The target is a STAS domain-containing protein from Verrucomicrobiota. The site is a largely helical surface, flanked by strands and loops, that mixes hydrophobic side chains with polar and charged ones.

Target: MYSVEADKSKRLVVISAAGRVTKEEAKQAAQRVRDILKDFAPGFRVLADFRWLQSMDTAAARHLAEIMDALTEKKVESVIRVMPDPHKDIGLNILSQFHYGPEIQITTFDTLADALQSLVKEGGETSEGMATRDQ

The starting binder is an antibody Fv: VH: EVQLVQSGAEVKKPGASVKVSCKASGYTFTDDAMHWVRQAPGQGLEWIGGIMPELGRTIYRRKFQGRVTMTADTSTSTVYMELSSLRSEDTAVYYCARLSFNANVYWGQGTLVTVSS VL: DVQVTQSPSSLSASVGDRVTITCRSSQSLLYYRGINGLSWYLHKPGKAPQLLIYEASNRASGVPDRFSGSGSGTDFTLTISSLQPEDFATYYCMQLLQVPLTFGQGTKVEIK

Structure prediction before any mutation:
Amino acid sequence: MYSVEADKSKRLVVISAAGRVTKEEAKQAAQRVRDILKDFAPGFRVLADFRWLQSMDTAAARHLAEIMDALTEKKVESVIRVMPDPHKDIGLNILSQFHYGPEIQITTFDTLADALQSLVKEGGETSEGMATRDQ
Amino acid sequence: EVQLVQSGAEVKKPGASVKVSCKASGYTFTDDAMHWVRQAPGQGLEWIGGIMPELGRTIYRRKFQGRVTMTADTSTSTVYMELSSLRSEDTAVYYCARLSFNANVYWGQGTLVTVSS
Amino acid sequence: DVQVTQSPSSLSASVGDRVTITCRSSQSLLYYRGINGLSWYLHKPGKAPQLLIYEASNRASGVPDRFSGSGSGTDFTLTISSLQPEDFATYYCMQLLQVPLTFGQGTKVEIK
Repeated sequence: MYSVEADKSKRLVVISAAGRVTKEEAKQAAQRVRDILKDFAPGFRVLADFRWLQSMDTAAARHLAEIMDALTEKKVESVIRVMPDPHKDIGLNILSQFHYGPEIQITTFDTLADALQSLVKEGGETSEGMATRDQ
Repeated sequence: EVQLVQSGAEVKKPGASVKVSCKASGYTFTDDAMHWVRQAPGQGLEWIGGIMPELGRTIYRRKFQGRVTMTADTSTSTVYMELSSLRSEDTAVYYCARLSFNANVYWGQGTLVTVSS
Repeated sequence: DVQVTQSPSSLSASVGDRVTITCRSSQSLLYYRGINGLSWYLHKPGKAPQLLIYEASNRASGVPDRFSGSGSGTDFTLTISSLQPEDFATYYCMQLLQVPLTFGQGTKVEIK
């Protein structure tokens, strides 16, 4: 199963996957991402939550690539991923390097809490005028 | 059982091109990158680039950009590496490989390419 | 790009000797949760490279106990506790955390 949600005011797209992701689900997710991005300006961020992802059909990889290409075309600034098991992440890390290129910042956390903390640090202080914390 | 079987040795003249094949069996061909690595005589191992076979996406090491092309035929589970404008320093054994930081690592037997006048 | 540098470039040893090879990376190879993206290979002329150690310290299947890997971050070591005749070869470290994938220059272990 998957979900794709957007918070336009925070310039954030949230993509979640759980269990086994089928080819058809991945295709629908790619279309949903394209639809959402019609209304986004360059410099937005992505949170990819893979905490509950167990597997993905081999044929779904092309639709994952379509998502990465769409994000790149719309000038995503950073992609933050949540993946508890680094042994499962090595293929996704390499795949990401084939698509995003070196200019797009990709960061992976093993917990959602750390990923959310990273999002707060990057974004929360520009709209409020608060001083950025060291580290 | 995973096997990577490469095409046979090649002898080429400077300025020519060479195309090496790598046929995979015993795993899902389209899931991971296929990498190409070479070793010139008296030199170490050097990564050339890689291809995601299903997607056709490639990354090449900068020094090979413009001279190397990698392609895949998923119907035959085969990847190809073509190196053009050959020079004598391109004489090497060329390997295809599945590379990972875990134990799922597999190498082809190597293909000797000799570039000589 | 991440560079990895091996030391020494070559060494001469006798059967039964303890051999130590080091690998240094220009950037940390530590991935999250304490995993290091560094592998050690053995390579003999006419053969494909053979994986010895993955994730800096784990022996690959079928690799003898005399081979061990250690280190984290930027500094890594391969140790052969008691060199055997079949261990005379060239050894490589390789990082695979970032593309381009990079190998050390190699360490040739020769019979004394």

All structures and changes in binding described here are computed, not measured. H: and L: mark the binder's heavy and light chains, and unprefixed residues are the target's. Numbering is sequential along each chain rather than by an antibody scheme. Each design is built on and compared with the reference, meaning the best design so far.

## Design 1: L:Y31D and L:Y32Q

The L:Y31D, L:Y32Q variant is predicted to bind less tightly than the starting reference. In CDR-L1, L:Tyr31 hydrogen-bonds to Arg81 and Asp89, while L:Tyr32 bonds to the Met83 backbone and rests against Met83, Pro86, Thr108, Phe109 and Asp110. The variant cannot be placed reliably, but shorter side chains probably fail to cover this patch, and the new aspartate may repel Asp89.

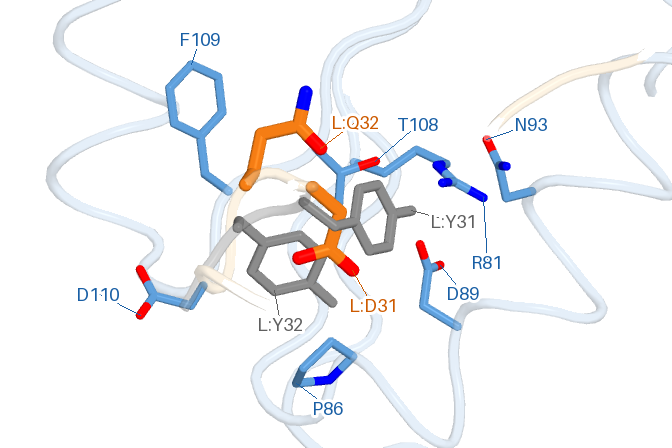
L:Y31D and L:Y32Q are overlaid on the earlier pose, with old side chains gray, new ones orange and target residues, including Arg81, Pro86 and Asp89, blue. Throughout, dashed lines are the polar contacts of just the one model drawn; a bond that most other predictions lack is treated as absent in the text.

## Design 2: H:G50V and L:R33Y

The model suggests that H:G50V with L:R33Y leaves affinity far lower than before. H:Gly50 grazes Phe98, and L:Arg33 lies against Pro86 and forms a salt bridge with Asp110. Valine may crowd Phe98 and tyrosine cannot keep the charge pair, but there is no dependable structure, and neither effect is isolated.

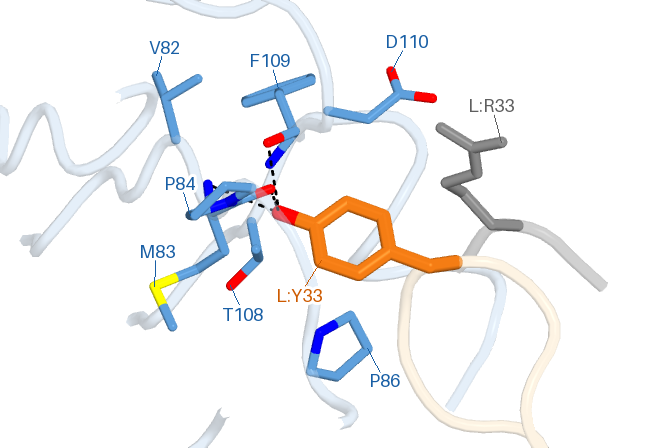
L:R33Y is shown with Pro84, Pro86 and Asp110.

## Design 3: H:L55D and L:Q98D

H:L55D plus L:Q98D versus the reference is a tie in predicted binding, so neither is kept. H:Leu55 contacts Arg62 and Ala65, whereas H:Asp55 hydrogen-bonds to His99, plausibly an even trade. L:Gln98 and its replacement both just brush Gln97.

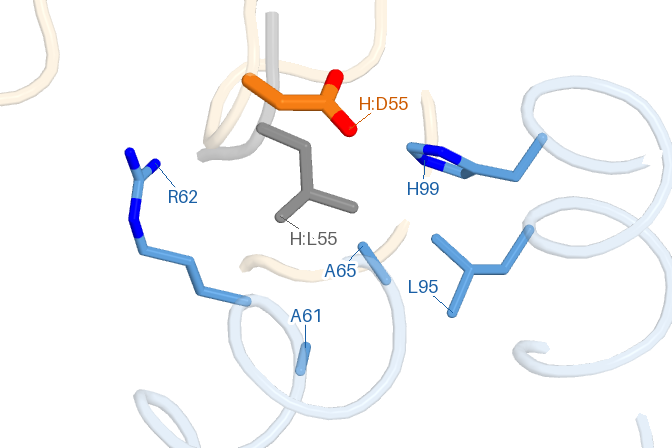
H:L55D is shown with Arg62, Ala65 and His99.

## Design 4: H:R57L and L:L97T

H:R57L with L:L97T makes predicted binding weaker. H:Arg57 pairs with Asp69 and lies against Phe98 and His99, and L:Leu97 bonds to Gln97 through its backbone. The new geometry is uncertain, but leucine cannot form a salt bridge, which may be part of the cost.

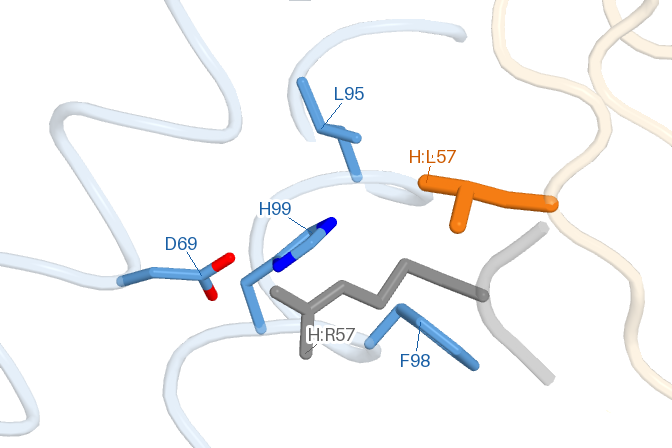
H:R57L is shown with Asp69, Phe98 and His99.

## Design 5: H:R57Y and L:R33Y

The H:R57Y, L:R33Y variant is expected to bind far less tightly than the reference. It replaces the arginines paired with Asp69 and Asp110 with rigid, neutral rings, and no trustworthy complex emerges. L:R33Y also features in the large drop of design 2, which makes it a suspect without proving it responsible.

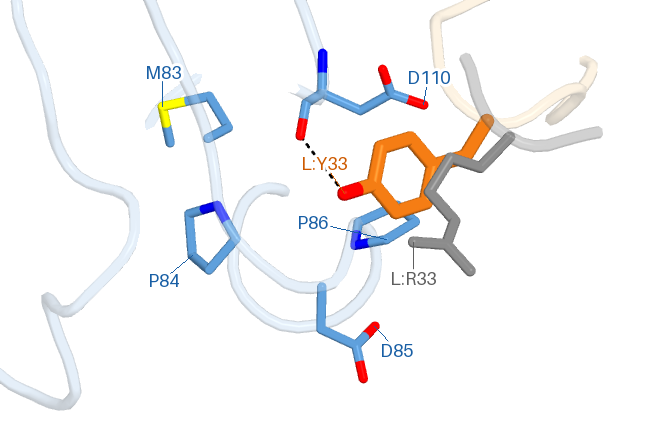
L:R33Y is shown with Asp85, Pro86 and Asp110.

## Design 6: H:A33W and L:L97H

Modelling suggests that H:A33W with L:L97H lowers affinity. H:Ala33 sits directly against Phe98, where an indole may not fit. Histidine could also disturb the backbone bond from L:Leu97 to Gln97, though the variant's placement is too doubtful to tell.

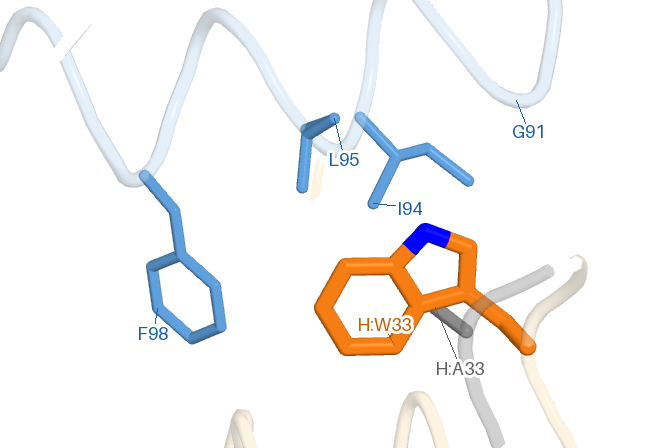
H:A33W is shown with Ile94, Leu95 and Phe98.

## Design 7: H:I59W

Set against H:I59W, the reference has the advantage in computed binding. H:Ile59 is another side chain nestled against Phe98. This substitution stands alone, so the loss belongs to it. The bound arrangement is unresolved, but tryptophan is probably too bulky here.

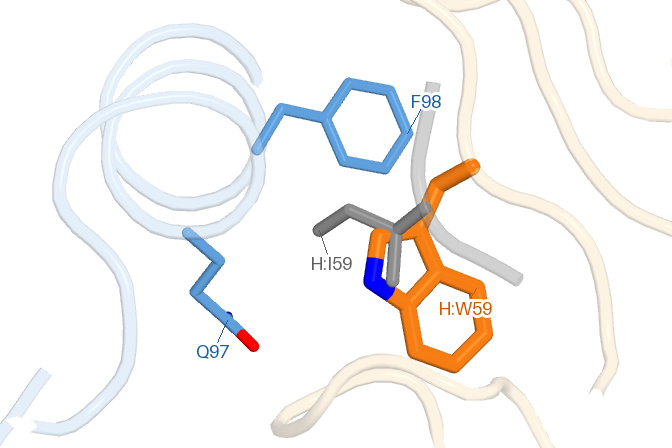
H:I59W is shown with Gln97 and Phe98.

## Design 8: H:T58I and L:V99A

H:T58I with L:V99A weakens modelled binding. H:Thr58 only skims Phe98, while L:Val99 meets Gln97 through both packing and a backbone hydrogen bond. Alanine offers less surface, but without a credible complex or separate tests, either substitution could be responsible.

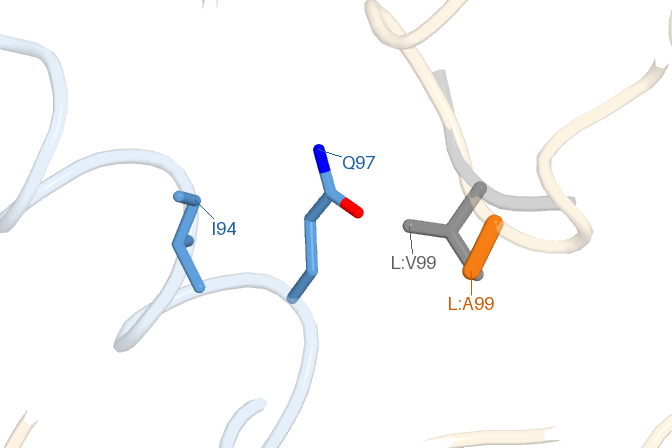
L:V99A is shown with Ile94 and Gln97.

## Design 9: L:Y32F and L:Q98D

The L:Y32F, L:Q98D variant is predicted to bind less tightly than the reference. Phenylalanine keeps the ring of L:Tyr32 but lacks a hydroxyl to offer the Met83 backbone. Since the peripheral L:Q98D is tolerated in design 3, that hydroxyl is the likelier cause, although no reliable structure confirms it.

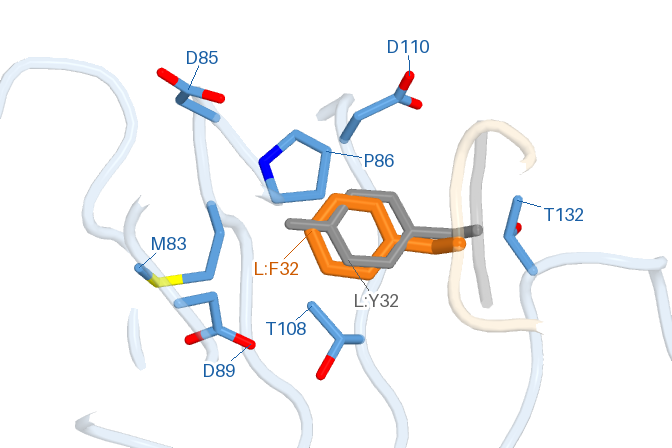
L:Y32F is shown with Met83, Pro86 and Thr108.

## Design 10: H:D31T and H:E54T

The model suggests that H:D31T with H:E54T leaves affinity where it was, so the start remains the reference. H:Asp31 loses its hydrogen bond to Thr58 and H:Glu54 its salt bridge to Arg62, and neither threonine finds a lasting partner. H:Thr30 now touches Thr58, which may compensate. Polar pairs can also be worth little where water competes for them.

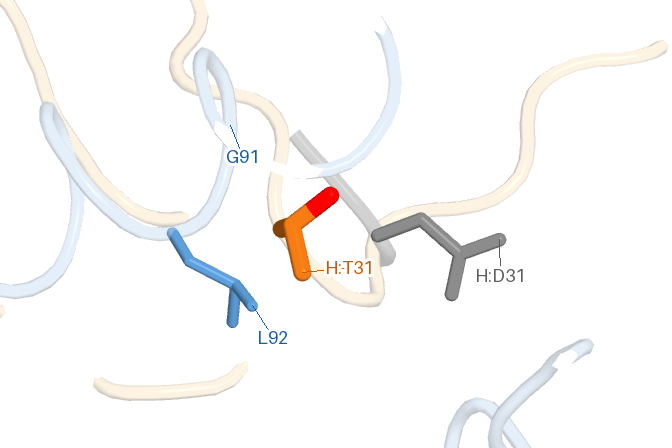
H:D31T is shown with Gly91 and Leu92, with the old binder overlaid on the new pose.

## Design 11: L:R33N and L:L101Y

L:R33N plus L:L101Y has the predicted advantage in binding and becomes the reference. L:Asn33 gives up the salt bridge to Asp110 and only brushes Pro84, Pro86 and Asp110. In CDR-L3, L:Leu101 has no stable contact, but L:Tyr101 lies against Gln97 and hydrogen-bonds to it.

Elsewhere, L:Val99 lets go of Gln97, H:Asn102 meets Ile90, and H:Glu54 adds a backbone bond to Arg62. The tyrosine's reach and hydroxyl are an appealing explanation, but the credit belongs to the pair.

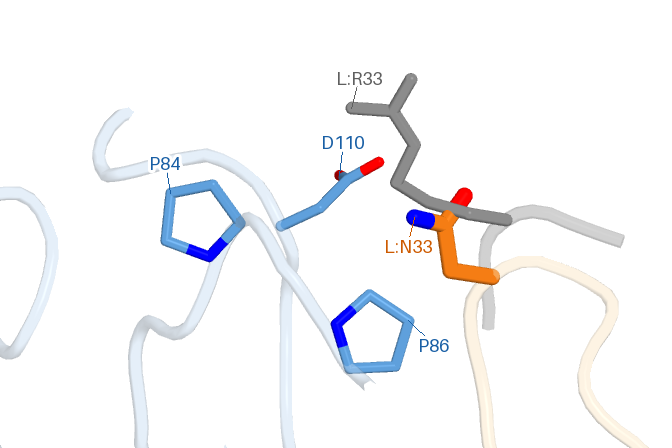
L:R33N is shown with Pro84, Pro86 and Asp110.

## Design 12: L:L97N

L:L97N makes predicted binding stronger and is carried forward. The position keeps its backbone hydrogen bond to Gln97, and neighbouring L:Leu96 gains one too. Asparagine may therefore act indirectly, letting CDR-L3 present its main chain better to the glutamine.

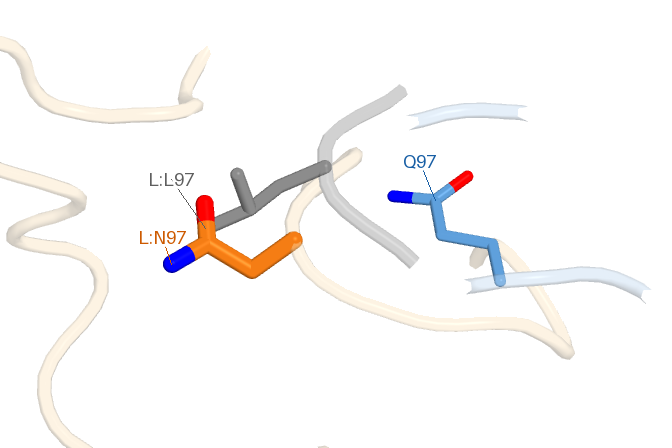
L:L97N is shown with the target's Gln97.

## Design 13: H:G50L

The H:G50L variant is computed to bind far less tightly than the reference. Glycine makes only glancing contact with Phe98, so its value probably lies in the room it leaves. The variant has no convincing bound structure, but crowding would also fit the valine in design 2.

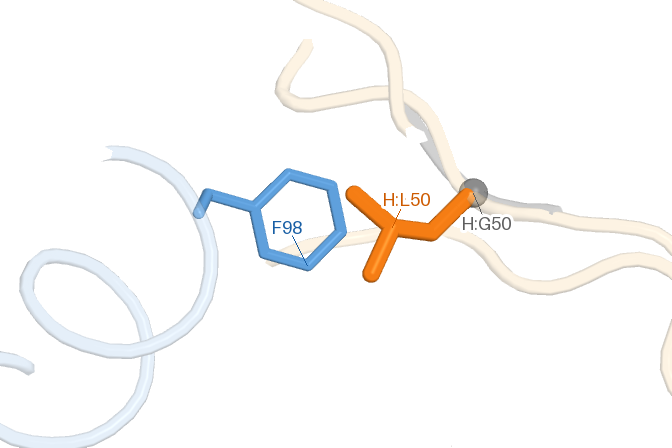
H:G50L is overlaid on the earlier pose beside Phe98.

## Design 14: H:T30Q and L:Y31S

In the model, H:T30Q with L:Y31S leaves affinity lower than before. H:Thr30 is marginal to Thr58, whereas L:Tyr31 bonds to Arg81 and Asp89 and leans on Asn93. Neither replacement holds a contact, and L:Tyr32 loses Met83 as well. This suggests that L:Tyr31 both binds the target and steadies its neighbour.

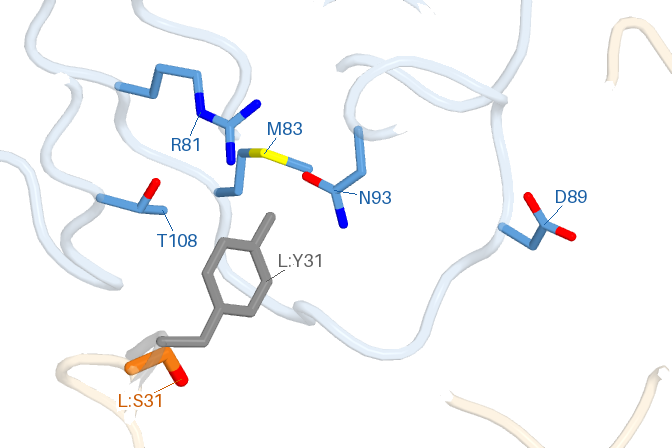
L:Y31S is shown with Arg81, Met83, Asp89 and Asn93.

## Design 15: L:L30Y and L:G37L

Predicted binding favors L:L30Y with L:G37L over the reference, and both are kept. Neither position steadily contacts the target before or after. H:Phe101 gains packing against Ile90 and Asn93, and H:Asp31 against Thr58, while L:Asn97 loses its backbone bond to Gln97. Direct contacts do not explain the gain, which may come from repositioned loops.

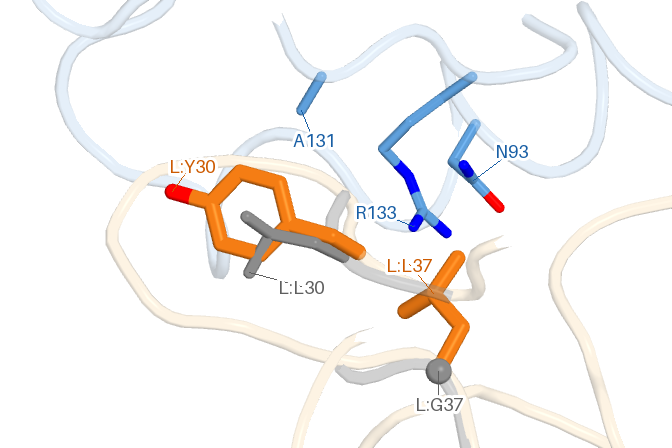
L:L30Y and L:G37L are shown with Asn93, Ala131 and Arg133.

## Design 16: L:N97Y

L:N97Y makes essentially no difference to predicted binding and is not kept. Asparagine and tyrosine both merely graze Gln97, and L:Val99 regains its backbone bond to that residue without evident benefit.

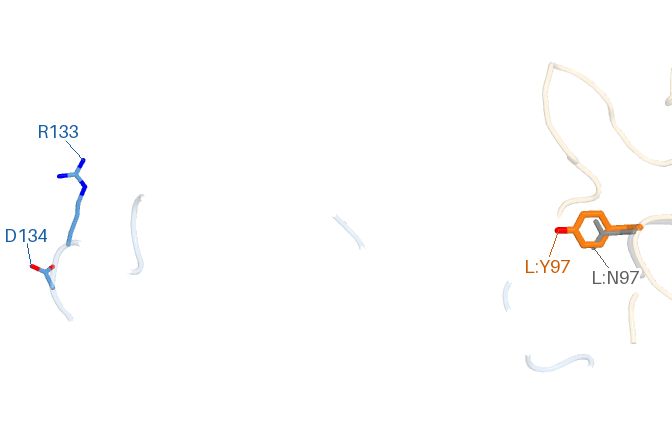
L:N97Y is shown with Arg133 and Asp134.

## What the predictions favor

The best overall is design 15, which carries L:L30Y, L:R33N, L:G37L, L:L97N and L:L101Y and is predicted to bind far better than the start, with a confidently modelled interface.

Its sequence: VH: EVQLVQSGAEVKKPGASVKVSCKASGYTFTDDAMHWVRQAPGQGLEWIGGIMPELGRTIYRRKFQGRVTMTADTSTSTVYMELSSLRSEDTAVYYCARLSFNANVYWGQGTLVTVSS VL: DVQVTQSPSSLSASVGDRVTITCRSSQSLYYYNGINLLSWYLHKPGKAPQLLIYEASNRASGVPDRFSGSGSGTDFTLTISSLQPEDFATYYCMQLNQVPYTFGQGTKVEIK

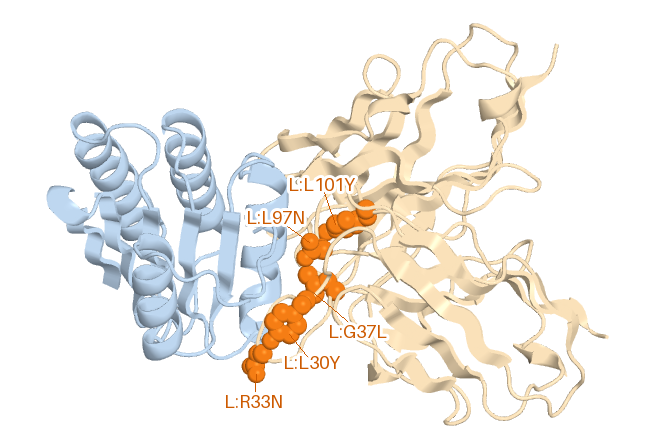
The final complex has the target in pale blue, the binder in pale orange and side chains that differ from the start as orange spheres.

In the heavy chain, the predictions favor a close fit around Phe98, formed by small H:Ala33, aliphatic H:Met52 and H:Ile59, plus H:His35 and H:Arg57, with H:Gly50 apparently leaving room. H:Phe101 and H:Asn102 cover Ile90. H:Asp31, H:Glu54 and H:Leu55 look more tolerant of change.

In the light chain, they favor tyrosines that both pack and hydrogen-bond: L:Tyr31 at Arg81, Asp89 and Asn93, L:Tyr32 at Met83, and L:Tyr101 at Gln97. Compact, polar L:Asn33 serves beside Pro86 and Asp110 without a salt bridge. L:Asn97, for which tyrosine does about as well, and the L:Tyr30 and L:Leu37 pair seem to help indirectly.

They argue against adding bulk around Phe98, especially at H:Gly50, and against stripping the ring or hydroxyl from L:Tyr31 or L:Tyr32. Replacing H:Arg57 or introducing L:R33Y also looks unfavorable, though these warnings, like those about the tyrosines, rest on paired substitutions.